# Fitting an antibody to a mitochondrial COX assembly protein

A tryptophan on a short helix is the most distinctive residue of this site, offering a broad aromatic face among charged and aliphatic neighbors. It belongs to our target, a COX assembly mitochondrial protein from Saccharomycetales yeasts. The binder is an antibody Fv.

Target sequence: MAENNESRGKRLPMWVLGPKDDGEARKNLKDYAYSKCHEYVDAMATCSKAHGLAVFPACNEQRSKMVECLLFYQLDTKYLDHERDKVVQKKIQLALDKNKE

Starting design: VH: QVQLVQSGAEVKKPGSSVKVSCKASGGNTKKQVFSWVRQAPGQGLEWMGGIILIARLSNYAQKFQGRVTITADESSAYMELSSLRSEDTAVYYCATYDIRSRSSTLDYWGQGTLVTVSS VL: DIQMTQSPSTLSASVGDRVTITCRASQNISSYLAWYQQKPGKAPNLLIYKDLPSSTGVPSRFSGSGSGTEFTLTISSLQPDDLATYYCQQVYGRRTFGQGTKVEVK

Structure prediction before any mutation:
């Protein structure tokens, strides 16, 4: 999916977002980040399974790489704004559907 | 091509409420996104809130949350400001853009409505 | 809400001068910025969105630039008709305006 291509320069009105909507966008971004970082997440999980109670410090490198990847997506406003746009679109469509009855 | 006509000037006492109307005509009025912007004498512009007309979906600037209510009918938007104070004396503008616009800027402006709050 | 800070507050220049007005955002707003011109006794008019004039009626001497947190409106050669107050506005979130820049001719 070419997701930085959301309607080419059109910006939906972000001011309709409330705190719950912004929380939904941030939750969706977390899910996206885990998807994009799955190799590092899997590497950490494999290392944790192999070392059990000794997971730290034995898996500190795997943990560091996973955290850096996850933060890259969660701190970049481009990705958050994309998820915000999806929530805005959903909110507008629901309001239009209710208004049309 | 959209034209915005606002209701007339009002004089109000502190503690009361005021409701200003803004009627859109010419073009596709249902597709307009309305904003309310005020300007106190000799001061700058202040965005109060907006409404997506067709969806009746509104939100407000943090400063006005709890005191402002913005509503709409098929071609008009309304702004109600409660618990008026003397510092609410200002010209109140409505301004719109078409929801299909690429810019979401304030493209069309009403003539302004002077609201004076005095004891 | 996002704070917009304009400088200078007042600017005095001669006809023909190059004029620069700056606007700073308290957080990254990408390129979602508009400039408005307001003449005395009149409603504001949209002048520039991002780096593009809003309509064919905007004189070519007006230009906008910037992204992120710092933005500039430039008038390449000031004309008498440009005497006005100029406002920036972020359109990233809940709209906020800068406090305005009044441009006067010496």
């Amino acid at each position: 999916m070419a997701e930085n291509n959301e309607s080419r320069g059109k910006r939906l009105p972000m001011w309709v977002l409330g705190p719950k909507d912004d929380g939904e966008a941030r939750k969706n971004l977390k899910d996206y980040a885990y998807s994009k970082c799955h190799e590092y997440v899997d590497a950490m999980a494999t290392c944790s399974k192999a070392h059990g109670l000794a997971v730290f410090p034995a898996c500190n490198e795997q943990r560091s790489k996973m955290v850096e990847c996850l933060l890259f997506y969660q701190l970049d406003t481009k990705y958050l704004d994309h998820e915000r746009d999806k929530v805005v679109q959903k909110k507008i469509q629901l309001a239009l559907d209710k208004n049309k009855e | 091509q959209v034209q915005l006509v606002q209701s007339g000037a009002e004089v109000k006492k502190p503690g009361s409420s005021v409701k200003v109307s803004c009627k859109a005509s010419g073009g596709n009025t249902k597709k307009q996104v309305f904003s309310w912007v005020r300007q106190a004498p000799g001061q700058g512009l202040e965005w109060m809130g907006g409404i997506i007309l067709i969806a009746r979906l509104s939100n407000y600037a943090q400063k006005f949350q709890g005191r402002v209510t913005i509503t709409a009918d098929e071609s008009s938007a309304y702004m109600e400001l409660s618990s008026l104070r003397s510092e609410d004396t200002a010209v109140y503008y409505c301004a719109t853009y078409d929801i299909r616009s690429r810019s979401s800027t304030l493209d069309y402006w009403g003539q302004g409505t002077l609201v004076t709050v005095s004891s | 809400d996002i704070q917009m800070t304009q400088s200078p507050s007042t600017l005095s220049a001669s006809v023909g001068d190059r004029v620069t007005i700056t606007c700073r955002a308290s957080q990254n707003i990408s390129s979602y910025l508009a400039w408005y011109q307001q003449k005395p006794g009149k409603a504001p008019n949209l002048l520039i969105y991002k780096d593009l004039p809003s309509s064919t009626g905007v004189p070519s001497r007006f230009s906008g630039s910037g992204s992120g947190t710092e933005f500039t409106l430039t008038i390449s050669s000031l004309q008498p008709d440009d005497l006005a107050t100029y406002y920036c506005q972020q359109v990233y979130g809940r709209r906020t305006f800068g406090q305005g820049t009044k441009v006067e001719v010496k």

Numbering runs sequentially along each chain. Antibody residues are marked heavy or light, and unmarked residues are the target's. All structures and binding changes here come from computation, with nothing measured at the bench.

At the start, heavy V33, W47, I52 and N59 and light R94 and R95 surround the tryptophan, W15. Heavy CDR-H2 also lies along the helix bearing K91, I92, L96 and N99, while light Y32 and Y92 meet R11. Each variant is built on the current lead, the best design so far, and compared with it.

## Heavy R100N and light V91Q

Heavy R100 in CDR-H3 grazes K10, and light V91 in CDR-L3 has no lasting contact. With only these replacements, would binding stay the same?

Result: No, predicted binding rises sharply, and this becomes the current lead. Heavy N100 hydrogen-bonds to K10, and light Q91 brushes M14. Light Y92 shifts its packing from R11 and D81 to R84, while heavy I99 loses its backbone bond to K10. A neutral amide plausibly suits a lysine better than arginine does, but neither replacement is tested alone.

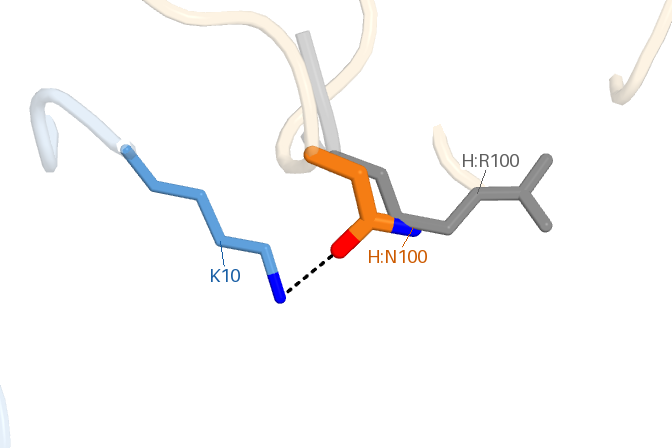
Heavy R100N beside K10, with the old side chain gray, the new one orange and target residues blue. These views use one predicted model apiece and draw its polar contacts as dashes; the text counts only contacts that most of the models share.

## Heavy S58T

Heavy S58 in CDR-H2 lightly touches W15. Does threonine leave binding better or worse?

Result: Worse, by prediction. The light touch persists, but light R95 stops packing on W15. The branched side chain may disturb how the tryptophan sits.

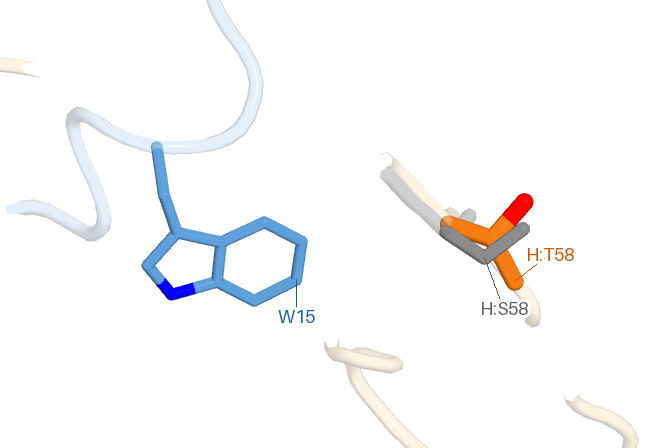
Heavy S58T with target W15.

## Heavy K30N and R56G

Heavy K30 in CDR-H1 has no stable partner, and heavy R56 in CDR-H2 just reaches N99. How does this variant compare in affinity?

Result: It closely matches the current lead in the model and is not kept. Heavy N30 remains free and heavy G56 still skims N99, suggesting that neither original side chain contributes much.

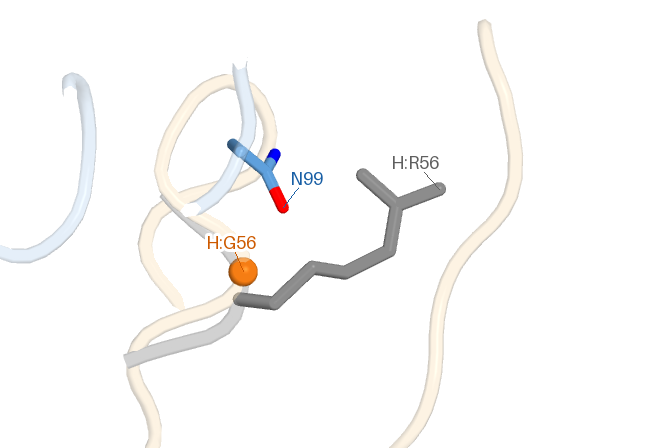
Heavy R56G with target N99.

## Heavy G50S and light R94N

Heavy G50 in CDR-H2 sits at the edge of W15, and light R94 in CDR-L3 packs against it. Would these replacements hurt?

Result: Yes, they are predicted to hurt badly, and no reliable pose emerges. Serine may crowd the tryptophan, or the shorter asparagine may leave it uncovered; we cannot separate the two.

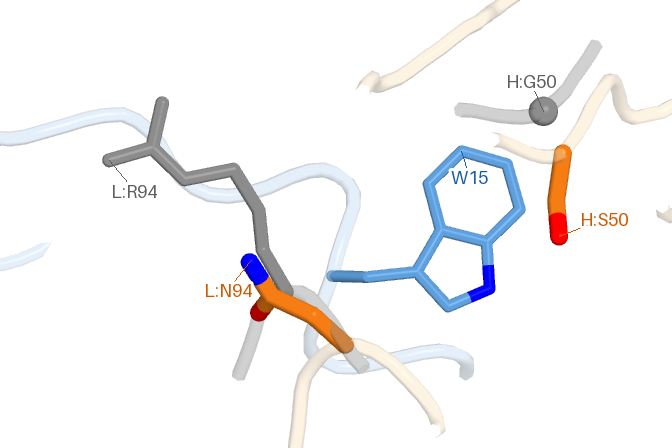
Heavy G50S and light R94N with target W15.

## Heavy G50Y, light Y92L and light R94I

Heavy G50 and light R94 flank W15, while light Y92 hydrogen-bonds to D81 and holds R84 through packing and a backbone bond. Is this combination a gain or a loss?

Result: A large predicted loss, with no trustworthy pose. Tyrosine could intrude on the space for W15, and leucine cannot supply a side-chain hydrogen bond, but the cause remains open.

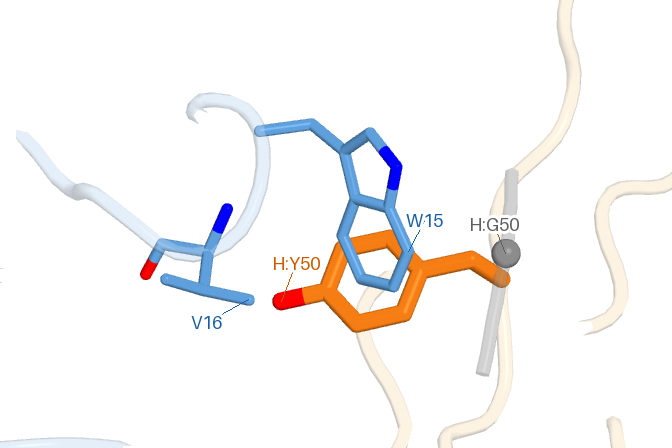
Heavy G50Y near W15 and V16, laid onto the earlier design's pose.

## Light R95Y

Light R95 in CDR-L3 packs on W15. Suppose we need a binder at least as good as the current lead: does tyrosine clear that bar?

Result: Yes, it is predicted to surpass it and becomes the current lead. Light Y95 packs on the same residue. An aromatic ring probably gives the tryptophan a firmer surface than a flexible, charged chain does.

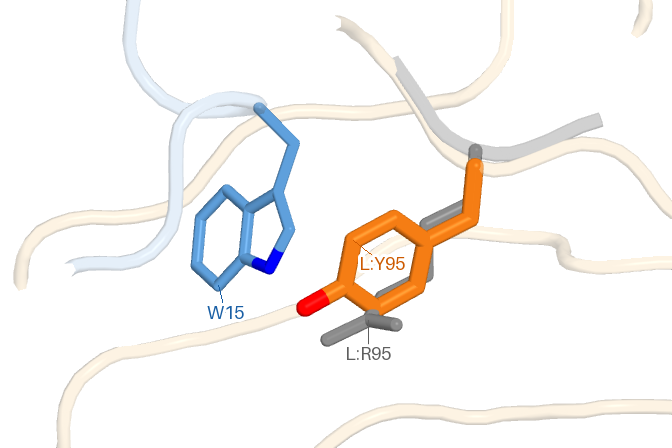
Light R95Y with target W15.

## Heavy G50W

Heavy G50 has no side chain and only grazes W15. If tryptophan here were the sole difference, would binding hold steady?

Result: No, predicted binding falls steeply, and the model finds no dependable pose. This replacement stands alone, so the position itself matters. Together with the serine and tyrosine variants, it suggests that glycine leaves room W15 needs.

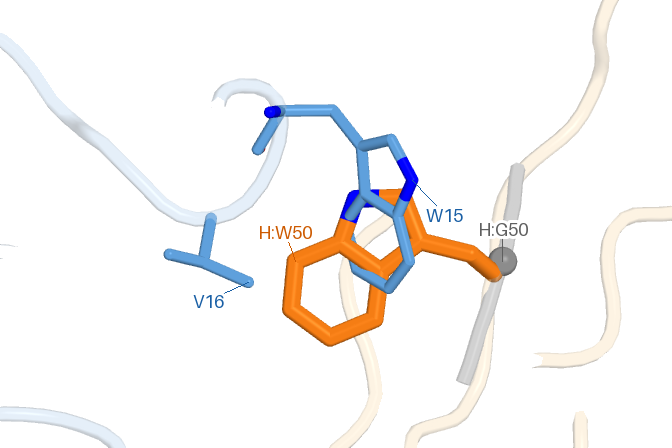
Heavy G50W near W15 and V16, laid onto the earlier design's pose.

## Heavy I51K, heavy S104R and light G93W

All three original residues make glancing contacts: heavy I51 with W15, heavy S104 in CDR-H3 with R11, L12 and P13, and light G93 with M14, W15 and R84. Is the variant better or worse?

Result: Far worse, as modelled. Heavy R104 packs along R11, L12 and M14 and forms a salt bridge with D85, but brings its positive charge near R11. Light W93 reaches L17 through D22, and heavy K51 still grazes W15. Meanwhile, heavy I54 loses its bond to N99 and heavy L57 leaves K91. Repulsion or a displaced CDR-H2 may outweigh the new contacts.

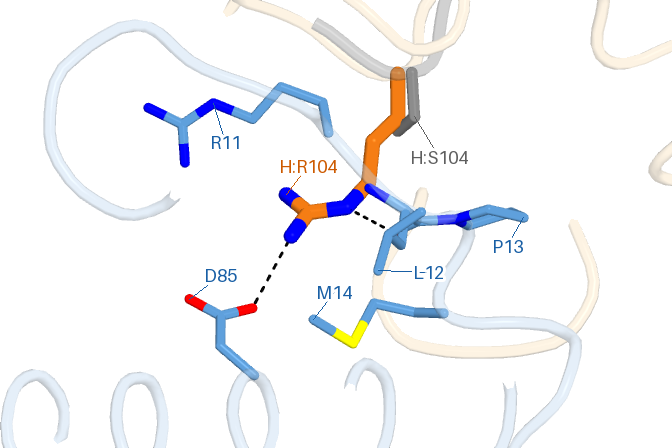
Heavy S104R among R11, L12, P13, M14 and D85.

## Heavy S104T, light Y32R and light Y92R

Heavy S104 skims R11 through P13. In the current lead, light Y32 in CDR-L1 packs on R11 and D81, and light Y92 holds R84. How does this variant's affinity compare?

Result: The predictions are about level, so the current lead stays. Heavy T104 packs on R11 and L12. Both new arginines form salt bridges with D81, and light R32 also pairs with D85. However, light R32 approaches R11 and light R92 approaches R84, so attraction and repulsion may cancel.

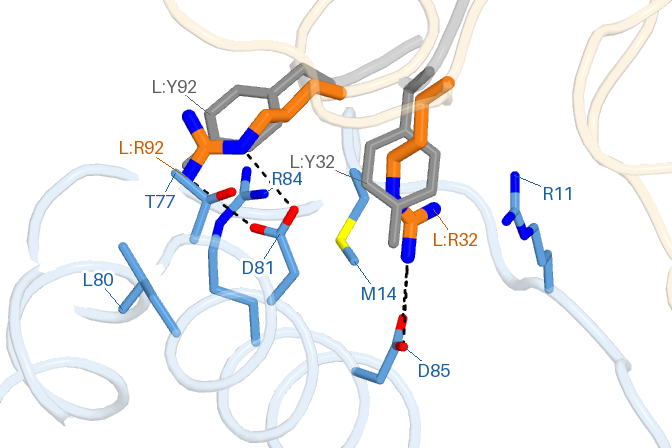
Light Y92R and Y32R with target residues including R11, D81, R84 and D85.

## Heavy L57F and light Y92P

Heavy L57 in CDR-H2 nestles against V16, K91, I92 and A95. Light Y92 packs on R84 and bonds to it through the backbone. Would these replacements weaken binding?

Result: Yes, severely, according to the model. Heavy F57 keeps V16 and K91 but loses I92 and A95. Light P92 gives up R84 and merely brushes M14. A poorly fitting ring and proline's constrained backbone are both plausible causes.

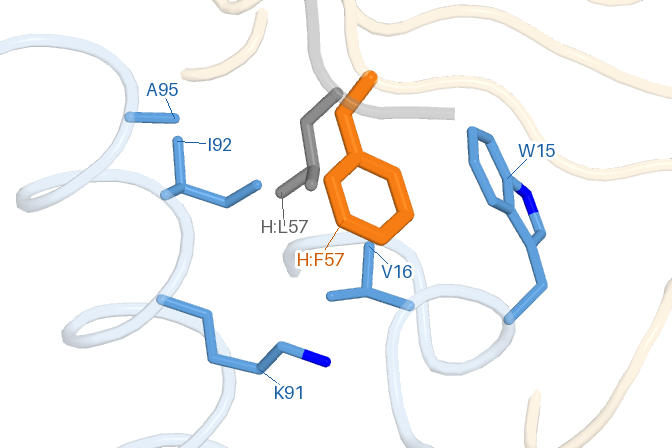
Heavy L57F with W15, V16, K91, I92 and A95.

## Heavy S35G, heavy N100P and light Y92P

Heavy S35 in CDR-H1 lightly touches W15, heavy N100 now only grazes K10, and light Y92 holds R84. Gain or loss?

Result: A large computed loss, with no credible pose. The prolines may distort both CDR3 loops. Light Y92P has now appeared in two strongly disfavored variants, though never by itself.

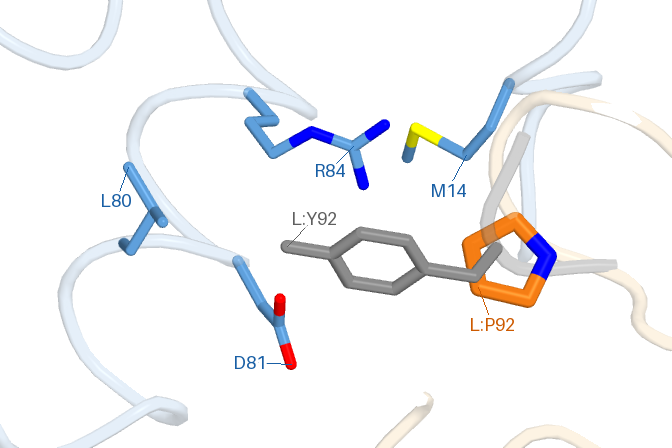
Light Y92P near M14, L80, D81 and R84, laid onto the earlier design's pose.

## Heavy L57Q and S103R

Heavy L57 packs on V16, K91, I92 and A95, while heavy S103 in CDR-H3 just touches R11. Is this variant at least as good as the current lead?

Result: No, it is predicted to fall short. Heavy Q57 retains only V16, and heavy R103 gains nothing at R11. Like phenylalanine, glutamine loses I92 and A95, suggesting that leucine's shape and nonpolar character both suit this patch.

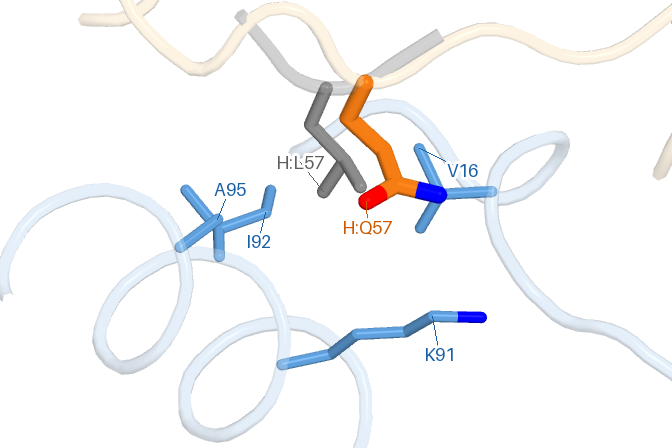
Heavy L57Q with V16, K91, I92 and A95.

## Heavy I54E, A55S and N59Q

Heavy I54 and A55 each pack on L96 and bond to N99 through their backbones. Heavy N59 packs on W15 and hydrogen-bonds to its backbone. Would binding survive these CDR-H2 replacements unchanged?

Result: No, it is expected to decrease. The packing remains and heavy S55 keeps its bond, but heavy E54 and Q59 lose theirs. Those losses, or a charge beside nonpolar L96, may explain the decline.

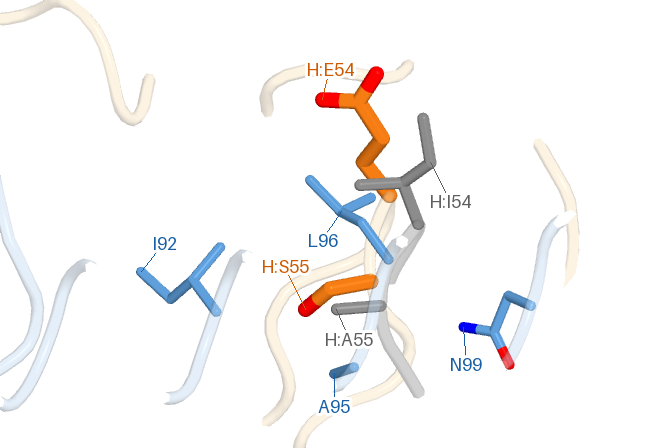
Heavy A55S and I54E with I92, A95, L96 and N99.

## Heavy A55S and light Y92F

Heavy A55 contacts L96 and N99, and light Y92 contacts R84. Does this pairing leave binding better or worse?

Result: Neither; predicted binding is about equal, and the current lead stays. Heavy S55 preserves alanine's contacts. Light F92 keeps R84 and adds packing on T77 and D81, while light Y32 bonds to D81 and light Q91 to R11. The hydroxyl of light Y92 seems dispensable, and the previous decline more likely came from heavy I54E or N59Q.

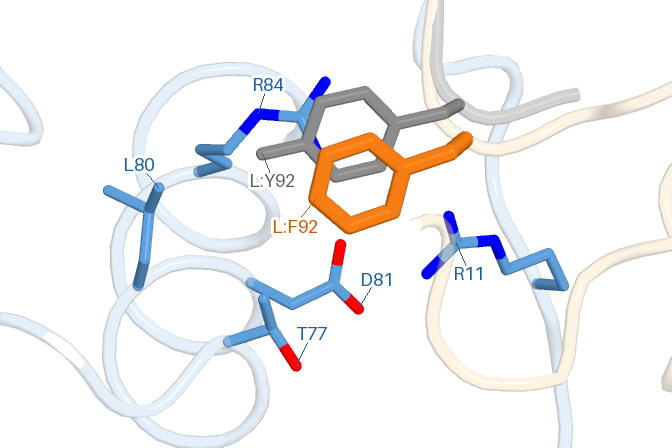
Light Y92F with R11, T77, L80, D81 and R84.

## Heavy A55N

Heavy A55 rests on L96, its backbone bonded to N99. How does asparagine compare?

Result: It falls far short in predicted affinity. Heavy N55 keeps those contacts and adds A95, but heavy I54 loses its bond to N99 and heavy L57 loses K91. Since serine appears tolerated, the likely problem is size, with asparagine nudging the loop out of place.

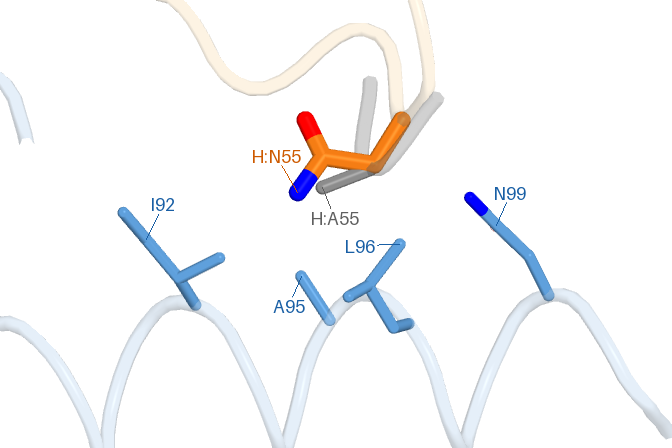
Heavy A55N with I92, A95, L96 and N99.

## Light N28T and R94Y

Light N28 in CDR-L1 brushes T77, and light R94 packs on W15. Would these replacements do harm?

Result: No, the model shows no real effect, and they are not kept. Both positions retain their contacts, although heavy L57 slips off K91. Arginine is apparently not essential at light position 94.

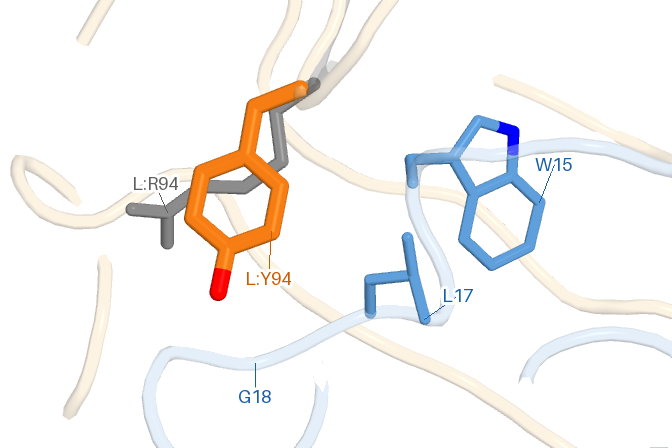
Light R94Y with W15, L17 and G18.

## Heavy I54L, heavy I99L and light Y32R

Heavy I54 packs on L96 and bonds to N99, heavy I99 in CDR-H3 grazes L12 and I92, and light Y32 lies against R11 and D81. Is this a gain or a loss?

Result: A predicted gain, making this the current lead. Heavy L99 packs on L12 and I92. Heavy L54 keeps the N99 bond but leaves L96, which heavy K31 now contacts. Light R32 packs on M14 and forms salt bridges with D81 and D85, though it sits near R84. Closer nonpolar packing and charge pairing may both help, but no replacement can be credited alone, and light Y32R also appeared in a neutral variant.

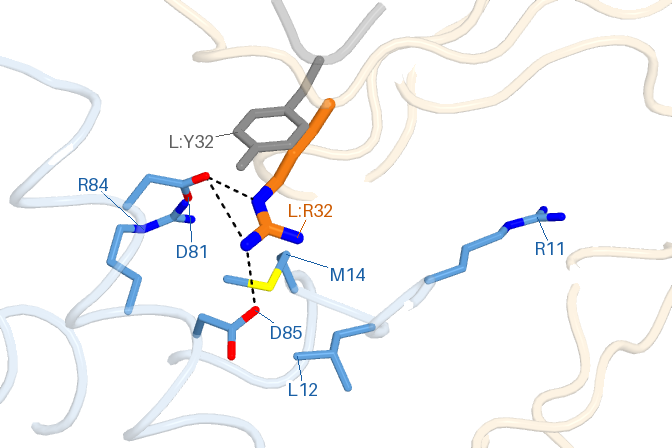
Light Y32R with R11, L12, M14, D81, R84 and D85.

## The final design

That variant is the best overall. It carries heavy I54L, I99L and R100N with light Y32R, V91Q and R95Y. It is predicted to bind far better than the start, and its interface is modelled with confidence.

Final sequence: VH: QVQLVQSGAEVKKPGSSVKVSCKASGGNTKKQVFSWVRQAPGQGLEWMGGIILLARLSNYAQKFQGRVTITADESSAYMELSSLRSEDTAVYYCATYDLNSRSSTLDYWGQGTLVTVSS VL: DIQMTQSPSTLSASVGDRVTITCRASQNISSRLAWYQQKPGKAPNLLIYKDLPSSTGVPSRFSGSGSGTEFTLTISSLQPDDLATYYCQQQYGRYTFGQGTKVEVK

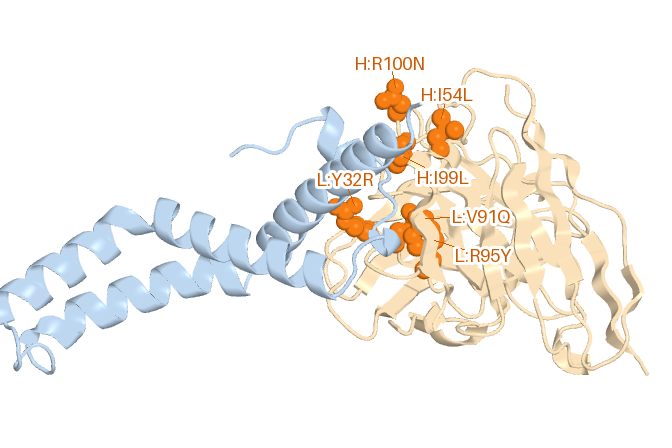
The whole final complex, with the target pale blue, the binder pale orange and side chains that differ from the start as orange spheres.

## What this target wants

Around W15, the predictions favor an aromatic lining from heavy W47 and light Y95, supported by heavy I52 and the hydrogen-bonding amide of heavy N59. Glycine at heavy position 50 and serine at heavy position 58 are preferred to the larger residues tried.

Along the helix from K91 to N99, they favor leucine at heavy position 57, alanine or serine at heavy position 55, and intact backbone bonds to N99. Heavy L99 offers nonpolar packing to L12 and I92.

Charged residues call for careful placement. In the final model, R11 pairs with heavy D107 and is held by heavy Y97 and T105 and light Y36, Y49 and Q91. Light R32 meets the acidic D81 and D85, and a ring at light position 92 packs on R84.

The predictions argue most clearly against bulk at heavy positions 50 and 55. Less directly, they discourage proline at light position 92 and extra positive charge beside R11.